# Varying an antibody Fv against a Methanosarcina DUF2283 protein

The starting design was an antibody Fv modelled across strands and loops of its target, a DUF2283 domain-containing protein from Methanosarcina. None of these binders was made or tested; structures and outcomes alike were computed.

Target: MQKGDRKQMSDFKREINLWNYDAETDILFFRDNRIKYHSSILLGDLIVELDETETPMGMELLNASVNFRISKTVLRNIKKISAEVDISKEEIKVKMKIFVISRNARIEKVSTAFGINDINLQPVQTAMVY

Starting design: VH: QVQLQESGPGLVKPSETLSLTCTVSGFSVSSSAWHWVRQAPGKGLEWLGVILRKGKTYYNTPFTSRLTISVDTSKNQFSLKLSSVTAADTAVYYCARLYTQAFDHWGQGTLVTVSS VL: EIVLTQSPDFQSVTPKEKVTITCRASQSVGLYLHWYQQKPDQSPKLLIKHASTLESGIPSRFSGSGSGTDFTLTINSLEAEDAATYYCQQFSGRQSTFGQGTKLEIK

The predicted pose of the binder on its target:
């Protein structure tokens, strides 16, 4: 049962239609390529791509094998990707999940990132799913 | 252009509370995150803590029981209180702005000496 | 706590030589690693943010590299005014730490 209403924050759900993992660079990239890119923010190894309204529309994760604690070979076999980006007035929090299948086992890996909203991005909560 | 200026007493007695204020000009204190950093004479930089735009704070672990950082939006200032000081708290104290995840502006620093 | 260990602690350097300063983090900080210069009796000055991004107004002889745990600040062709103490700093979570500093002097 949801006890609180978050009426101050915009919520978005996006269906991601493009992703790629490049093992040579160890970069995992995904976005909705139907949305026009406008700007980016950096959160450690994570680059969050924003549209004109400063709403997340894609991501790039550097050092993906290190951040997920999984081999590059397994990262080539991603079955599902999801991410949640929570931009509040003070902070930016990201949770990224991947699902891979290895030797008949389903493996779920999670990576998180945190930053201070020191450039006054508008609050928004965005879920991105492939 | 953003400017930061520390102010407060230069001498504090042991066991008392060290209190400093950073006055911000050229930028709203409510629009960023604000840090305190100190440097003991001849030593390196030590991060003390941060206050975020809505008042949330994060403190360096050794200081969590003694440190309070606060903001006064009507004066465009933020402040440091460090209780129960000893000679080990003698240092130059800096205020700094966080912008794009780094400290891009610093105050001039103010020396606070803890002595009987 | 994330500990940053700089090397060397001190270096005496001839002008126009290349200088390399390293910073090692006890755990990954991603690209959340920044470099500051502090001259005697002055406040620290931001040189490089996010491991490799040169701050506006900083001479191009300064550069940074690295990610994760191992980072390097390089000064190509040292100038006399580069005599200072250099600090790395991380802010990858809710707490920040500085390296212990590297003091450069001119021979």

Binder residues are marked HC (heavy chain) or LC (light chain), and unmarked residues belong to the target. Numbering is sequential along each chain.

CDR-H2 lay against target Lys89, Glu90 and Glu91, with its backbone hydrogen-bonded to Glu90. CDR-H3 met Ile116, Asp118 and Ile119, while the light chain covered Leu42 to Gly44 and reached Leu62, Phe114 and Ile116.

## Step 1: HC T100N

HC Thr100, in CDR-H3, hydrogen-bonded to target Asp118 through its backbone. The bottom line on T100N was essentially unchanged predicted binding, so the start remained the incumbent, the best design so far. Asparagine kept the bond and added packing against Ile119. A main-chain contact probably cared little which small polar side chain came with it.

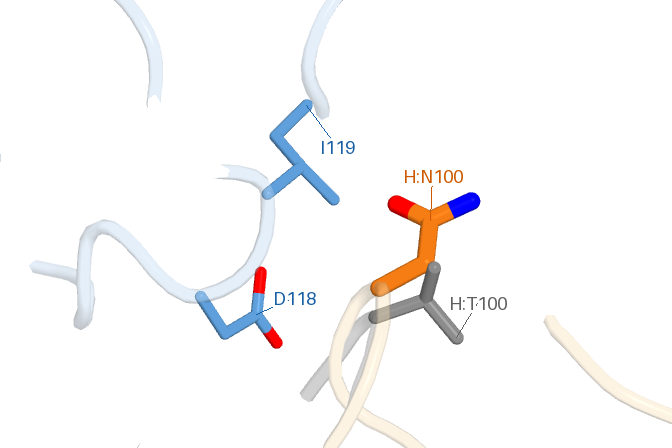
HC T100N beside target Asp118 and Ile119, with the old side chain gray, the new one orange and target residues blue. Only one of the repeated predictions is pictured each time, with dashes for its possible hydrogen bonds; some don't hold up in repeat predictions, and the text doesn't count them.

## Step 2: HC L98S

HC Leu98, also in CDR-H3, rested against target Ile116. The L98S variant's predicted engagement with the target intensified greatly, and it became the incumbent.

Serine gave up that packing and hydrogen-bonded to Asp118. HC Ser32 also gained a bond to the Asp118 backbone, and HC Gln101 settled against Gly115, although HC Arg53 came near the like-charged Lys89. A small hydroxyl side chain plausibly suited the nearby carboxylate better than a bulky hydrocarbon did.

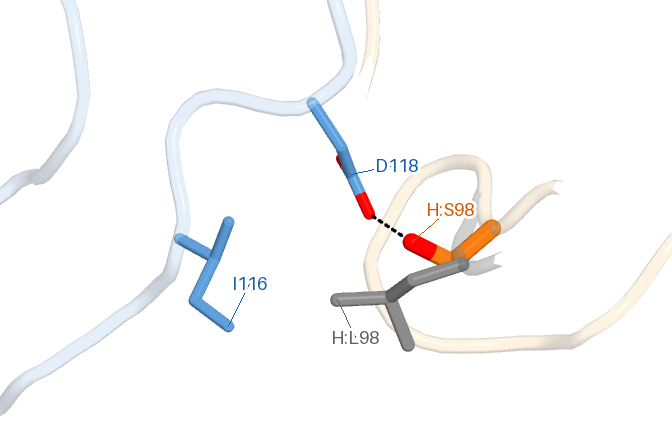
HC L98S with target Ile116 and Asp118.

## Step 3: HC T100N

With HC Ser98 in place, HC Thr100 still made its backbone bond to Asp118. Set against the new incumbent, T100N roughly matched it in predicted binding and was not kept. The bond again survived, consistent with the main chain doing the work here.

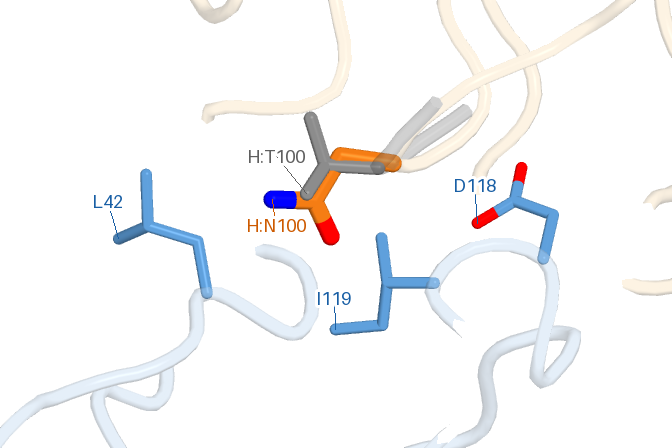
HC T100N with target Leu42, Asp118 and Ile119.

## Step 4: HC K54R

HC Lys54, in CDR-H2, lay against Lys89 and Glu90 and bonded to Glu90 through its backbone. Given K54R, predicted binding dropped sharply.

Arginine kept the packing and formed a salt bridge with Glu90, but the backbone bonds to that glutamate from HC positions 54 to 56 disappeared, as did the bond from HC Ser32 to Asp118. The salt bridge was apparently poor compensation for a loop that had cradled the carboxylate.

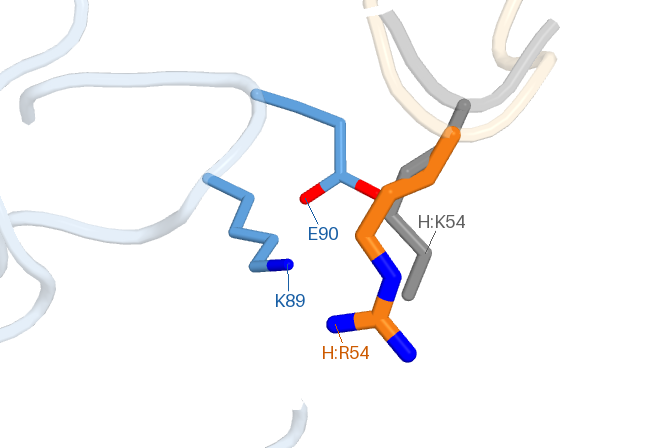
HC K54R with target Lys89 and Glu90.

## Step 5: HC Q101I

HC Gln101, in CDR-H3, touched Gly115 and Ile116, bonded to the Ile116 backbone, and used its own backbone to hold Asp118. The Q101I mutation decreased the binder's predicted affinity.

The Fv shifted on the target, leaving isoleucine against Phe12 and breaking the salt bridge between HC Lys56 and Glu91. The glutamine amide, whose hydrogen bonding isoleucine cannot copy, had probably helped fix the pose.

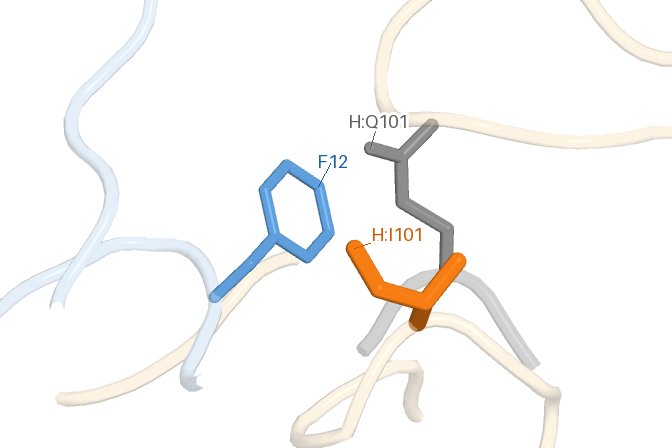
HC Q101I with target Phe12, the old binder laid onto the new pose.

## Step 6: HC L52H

HC Leu52, in CDR-H2, nestled against Glu90 and Ile116. The verdict on L52H was much poorer predicted binding. The variant could not be placed reliably on the target, so there were no new contacts to interpret. A polar ring may have fitted badly where an aliphatic side chain had sat.

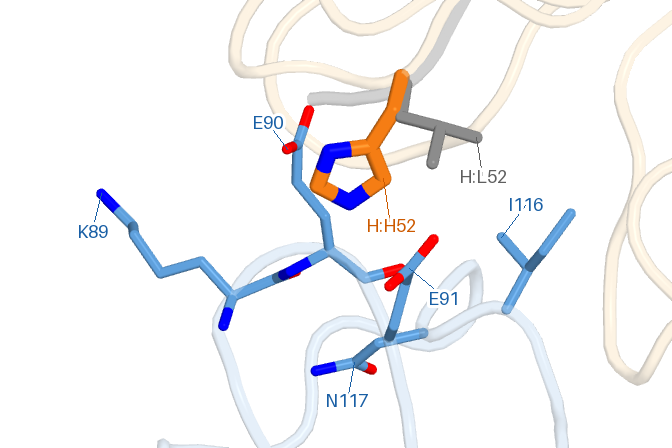
HC L52H laid onto the earlier design's pose, with target Lys89, Glu90, Glu91, Ile116 and Asn117.

## Step 7: HC L52F

The same leucine, against Glu90 and Ile116, was next changed to phenylalanine. This variant's modelled engagement faded markedly.

The ring touched both residues, but HC Arg53 lost its bond to the Lys89 backbone and its packing on Asn120, and HC Lys54 lost its backbone bond to Glu90. A new salt bridge from LC Arg94 to Glu91 did not rescue it. Taken with histidine, this suggested that the site needed leucine's shape, and that hydrophobicity alone was insufficient.

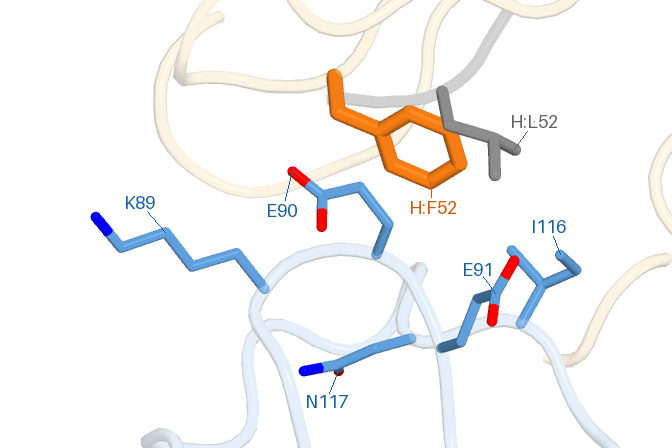
HC L52F with target Lys89, Glu90, Glu91, Ile116 and Asn117.

## Step 8: LC Y32E

LC Tyr32, in CDR-L1, leaned on Leu43 and Gly44 and bonded to the backbones of Gly44 and Phe114. Y32E outperformed the incumbent in predicted binding and was carried forward with HC L98S.

Glutamate kept the Gly44 bond and packed against Leu42 and Gly44. Elsewhere, packing appeared between HC Lys56 and Glu91, HC Tyr58 and Phe114, and HC Thr100 and Ile119, while some at Gly115 and Leu62 was lost. The close approach of like charges at Lys89 also eased. Removing the ring may have let the whole Fv seat better, so the benefit need not have come from the new charge.

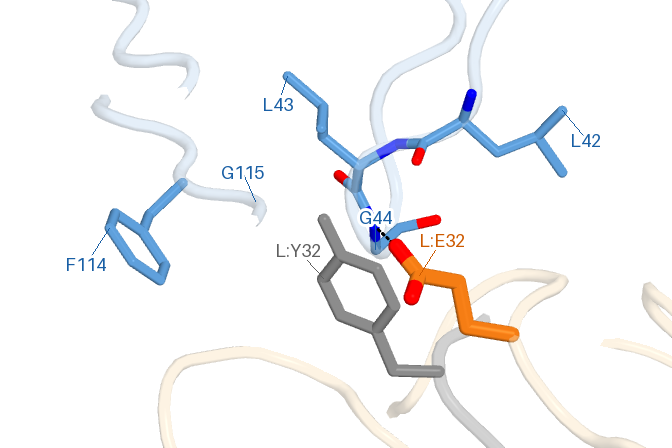
LC Y32E with target Leu42, Leu43, Gly44, Phe114 and Gly115.

## Step 9: HC R53W

HC Arg53, in CDR-H2, spanned Lys89 and Asn120, packing against and hydrogen-bonding to each. With R53W, predicted binding fell. Tryptophan preserved the Lys89 contacts but lost Asn120, and HC Lys56 no longer packed against Glu91. Arginine's reach and polar tip seemed better suited to linking these target loops.

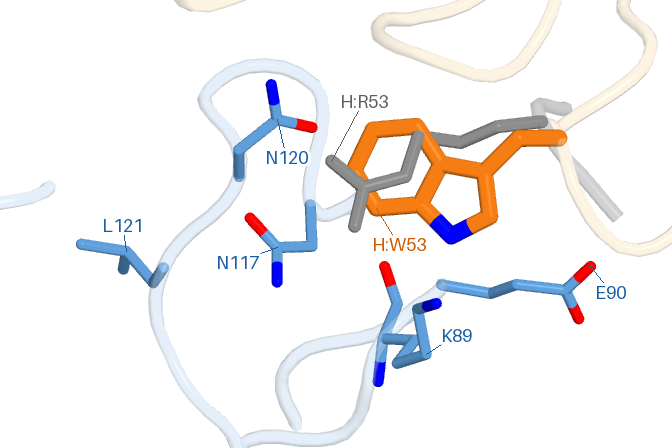
HC R53W with target Lys89, Glu90, Asn117, Asn120 and Leu121.

## Step 10: HC K56Y

HC Lys56 lay along Glu91 in a salt bridge, and its backbone bonded to Glu90. The K56Y mutation lowered the computed affinity.

Tyrosine merely rested on Glu90, and the backbone bonds from HC positions 54 to 56 were lost, although LC Arg94 picked up a salt bridge to Glu91. Lysine had probably both matched the acidic patch and steadied CDR-H2.

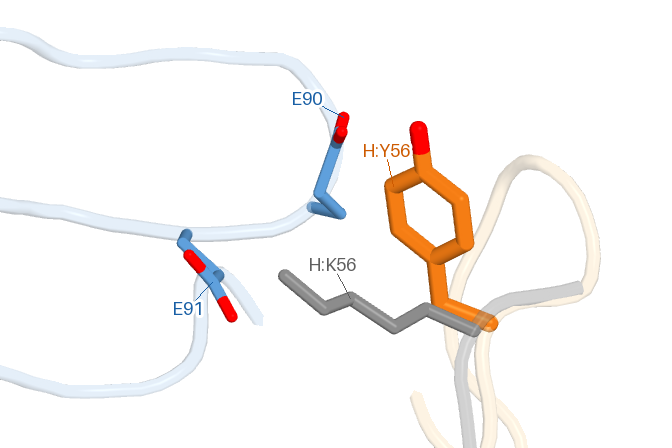
HC K56Y with target Glu90 and Glu91.

## Step 11: LC G93K

LC Gly93, in CDR-L3, only grazed Phe114. On balance, G93K left predicted binding about the same, and the incumbent stayed. Lysine found no lasting partner, which may explain why it was tolerated. Contacts shuffled elsewhere, including the loss of bonds from LC Ser28 and LC Gly30 to Asp45, with little net effect.

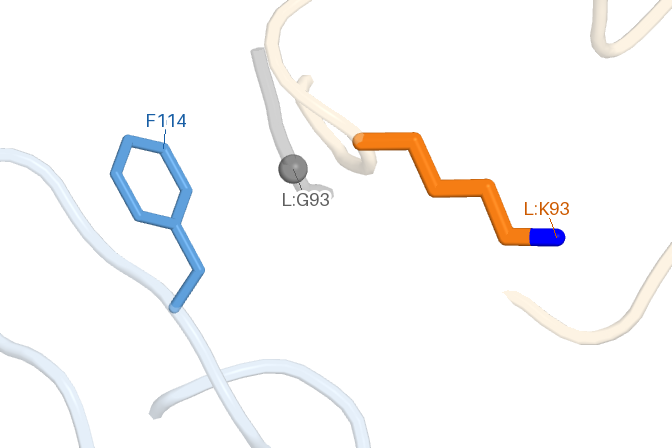
LC G93K with target Phe114.

## Step 12: LC S96W

LC Ser96, also in CDR-L3, had no persistent contact with the target. The S96W variant's predicted engagement strengthened, and it became the incumbent.

Tryptophan reached Ile116, plausibly filling unused space beside that hydrophobic side chain. HC Ser98 now packed against Asp118, and HC Gln101 bonded to the Leu42 backbone. These gains apparently outweighed the loss of the light chain's bonds to Asp45 and of the packing between LC Glu32 and Leu42.

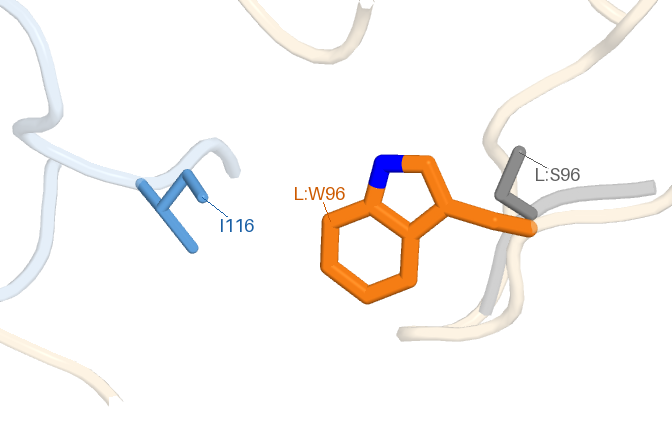
LC S96W with target Ile116.

## Step 13: HC S98M

HC Ser98 was both touching and hydrogen-bonding to Asp118. S98M fell far short of the incumbent in predicted binding.

Methionine packed against Ile116 and Asp118 without replacing the hydrogen bond. HC Tyr99 also lost its backbone bond to Asp118, and HC Gln101 its bond to Leu42. As with the original leucine, hydrophobic bulk seemed a poor substitute for a small polar partner to the aspartate.

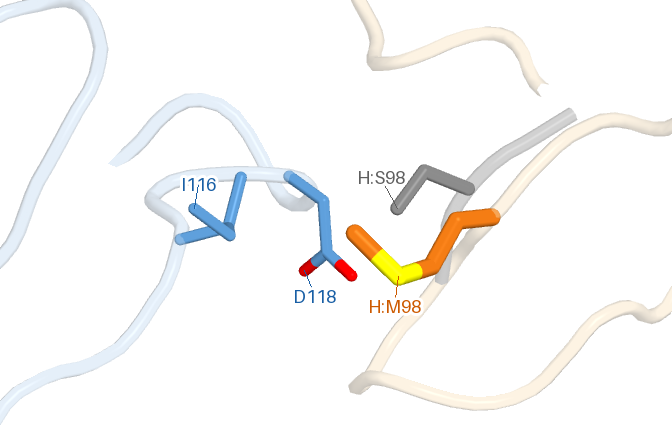
HC S98M with target Ile116 and Asp118.

## Step 14: HC L52F

In the incumbent, now carrying both light-chain mutations, HC Leu52 contacted Glu90, Glu91 and Ile116. Given L52F, modelled binding dropped steeply.

Phenylalanine retained Glu90 and Ile116, but once more HC Arg53 lost its bond to Lys89 and HC Lys54 its bond to Glu90, despite extra packing elsewhere. The same damage in a different background supported the idea that the ring displaced its neighbours.

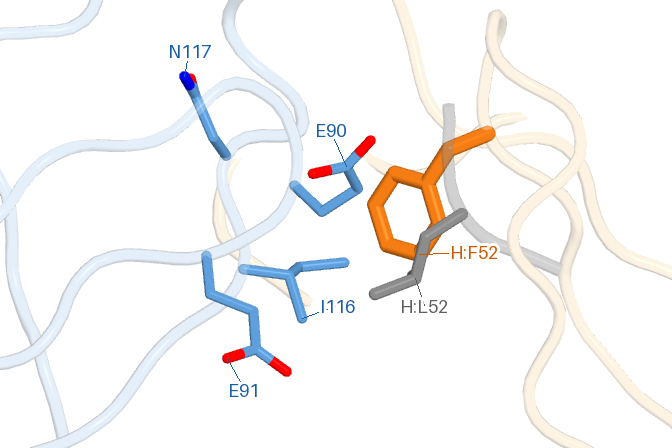
HC L52F with target Glu90, Glu91, Ile116 and Asn117.

## The final design

The best design carried HC L98S, LC Y32E and LC S96W. Its predicted binding was far better than the start's, and its interface was modelled with confidence.

Final sequence: VH: QVQLQESGPGLVKPSETLSLTCTVSGFSVSSSAWHWVRQAPGKGLEWLGVILRKGKTYYNTPFTSRLTISVDTSKNQFSLKLSSVTAADTAVYYCARSYTQAFDHWGQGTLVTVSS VL: EIVLTQSPDFQSVTPKEKVTITCRASQSVGLELHWYQQKPDQSPKLLIKHASTLESGIPSRFSGSGSGTDFTLTINSLEAEDAATYYCQQFSGRQWTFGQGTKLEIK

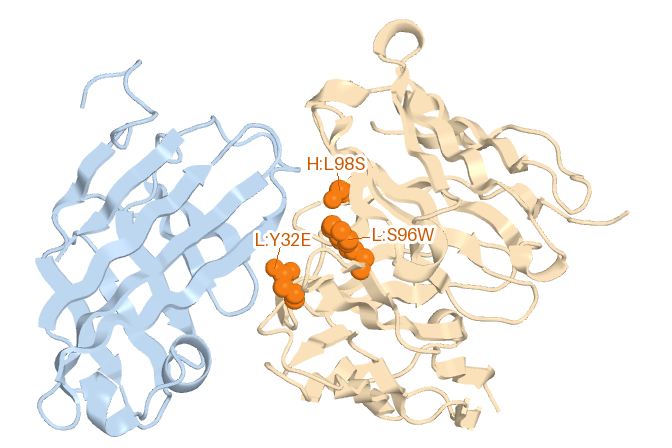
The final complex, with the target pale blue, the binder pale orange and side chains that differ from the start as orange spheres.

## What this target wants

The predictions favored a binder anchored at two acidic sites. At target Asp118, they preferred a small hydrogen-bonding serine at HC 98 over leucine or methionine, supported by the CDR-H3 backbone and by glutamine at HC 101. At Glu90 and Glu91, they favored an undisturbed CDR-H2, with leucine at HC 52, arginine at HC 53 reaching Asn120, and lysines at HC 54 and HC 56. In the light chain, they preferred tryptophan at LC 96 against Ile116, and glutamate over tyrosine at LC 32 beside Gly44.

Asparagine at HC 100 and lysine at LC 93 were tolerated without predicted gain. The predictions argued against rings at HC 52, HC 53 or HC 56, against isoleucine at HC 101, and against any change, even lysine to arginine, that cost CDR-H2 its backbone hold on Glu90.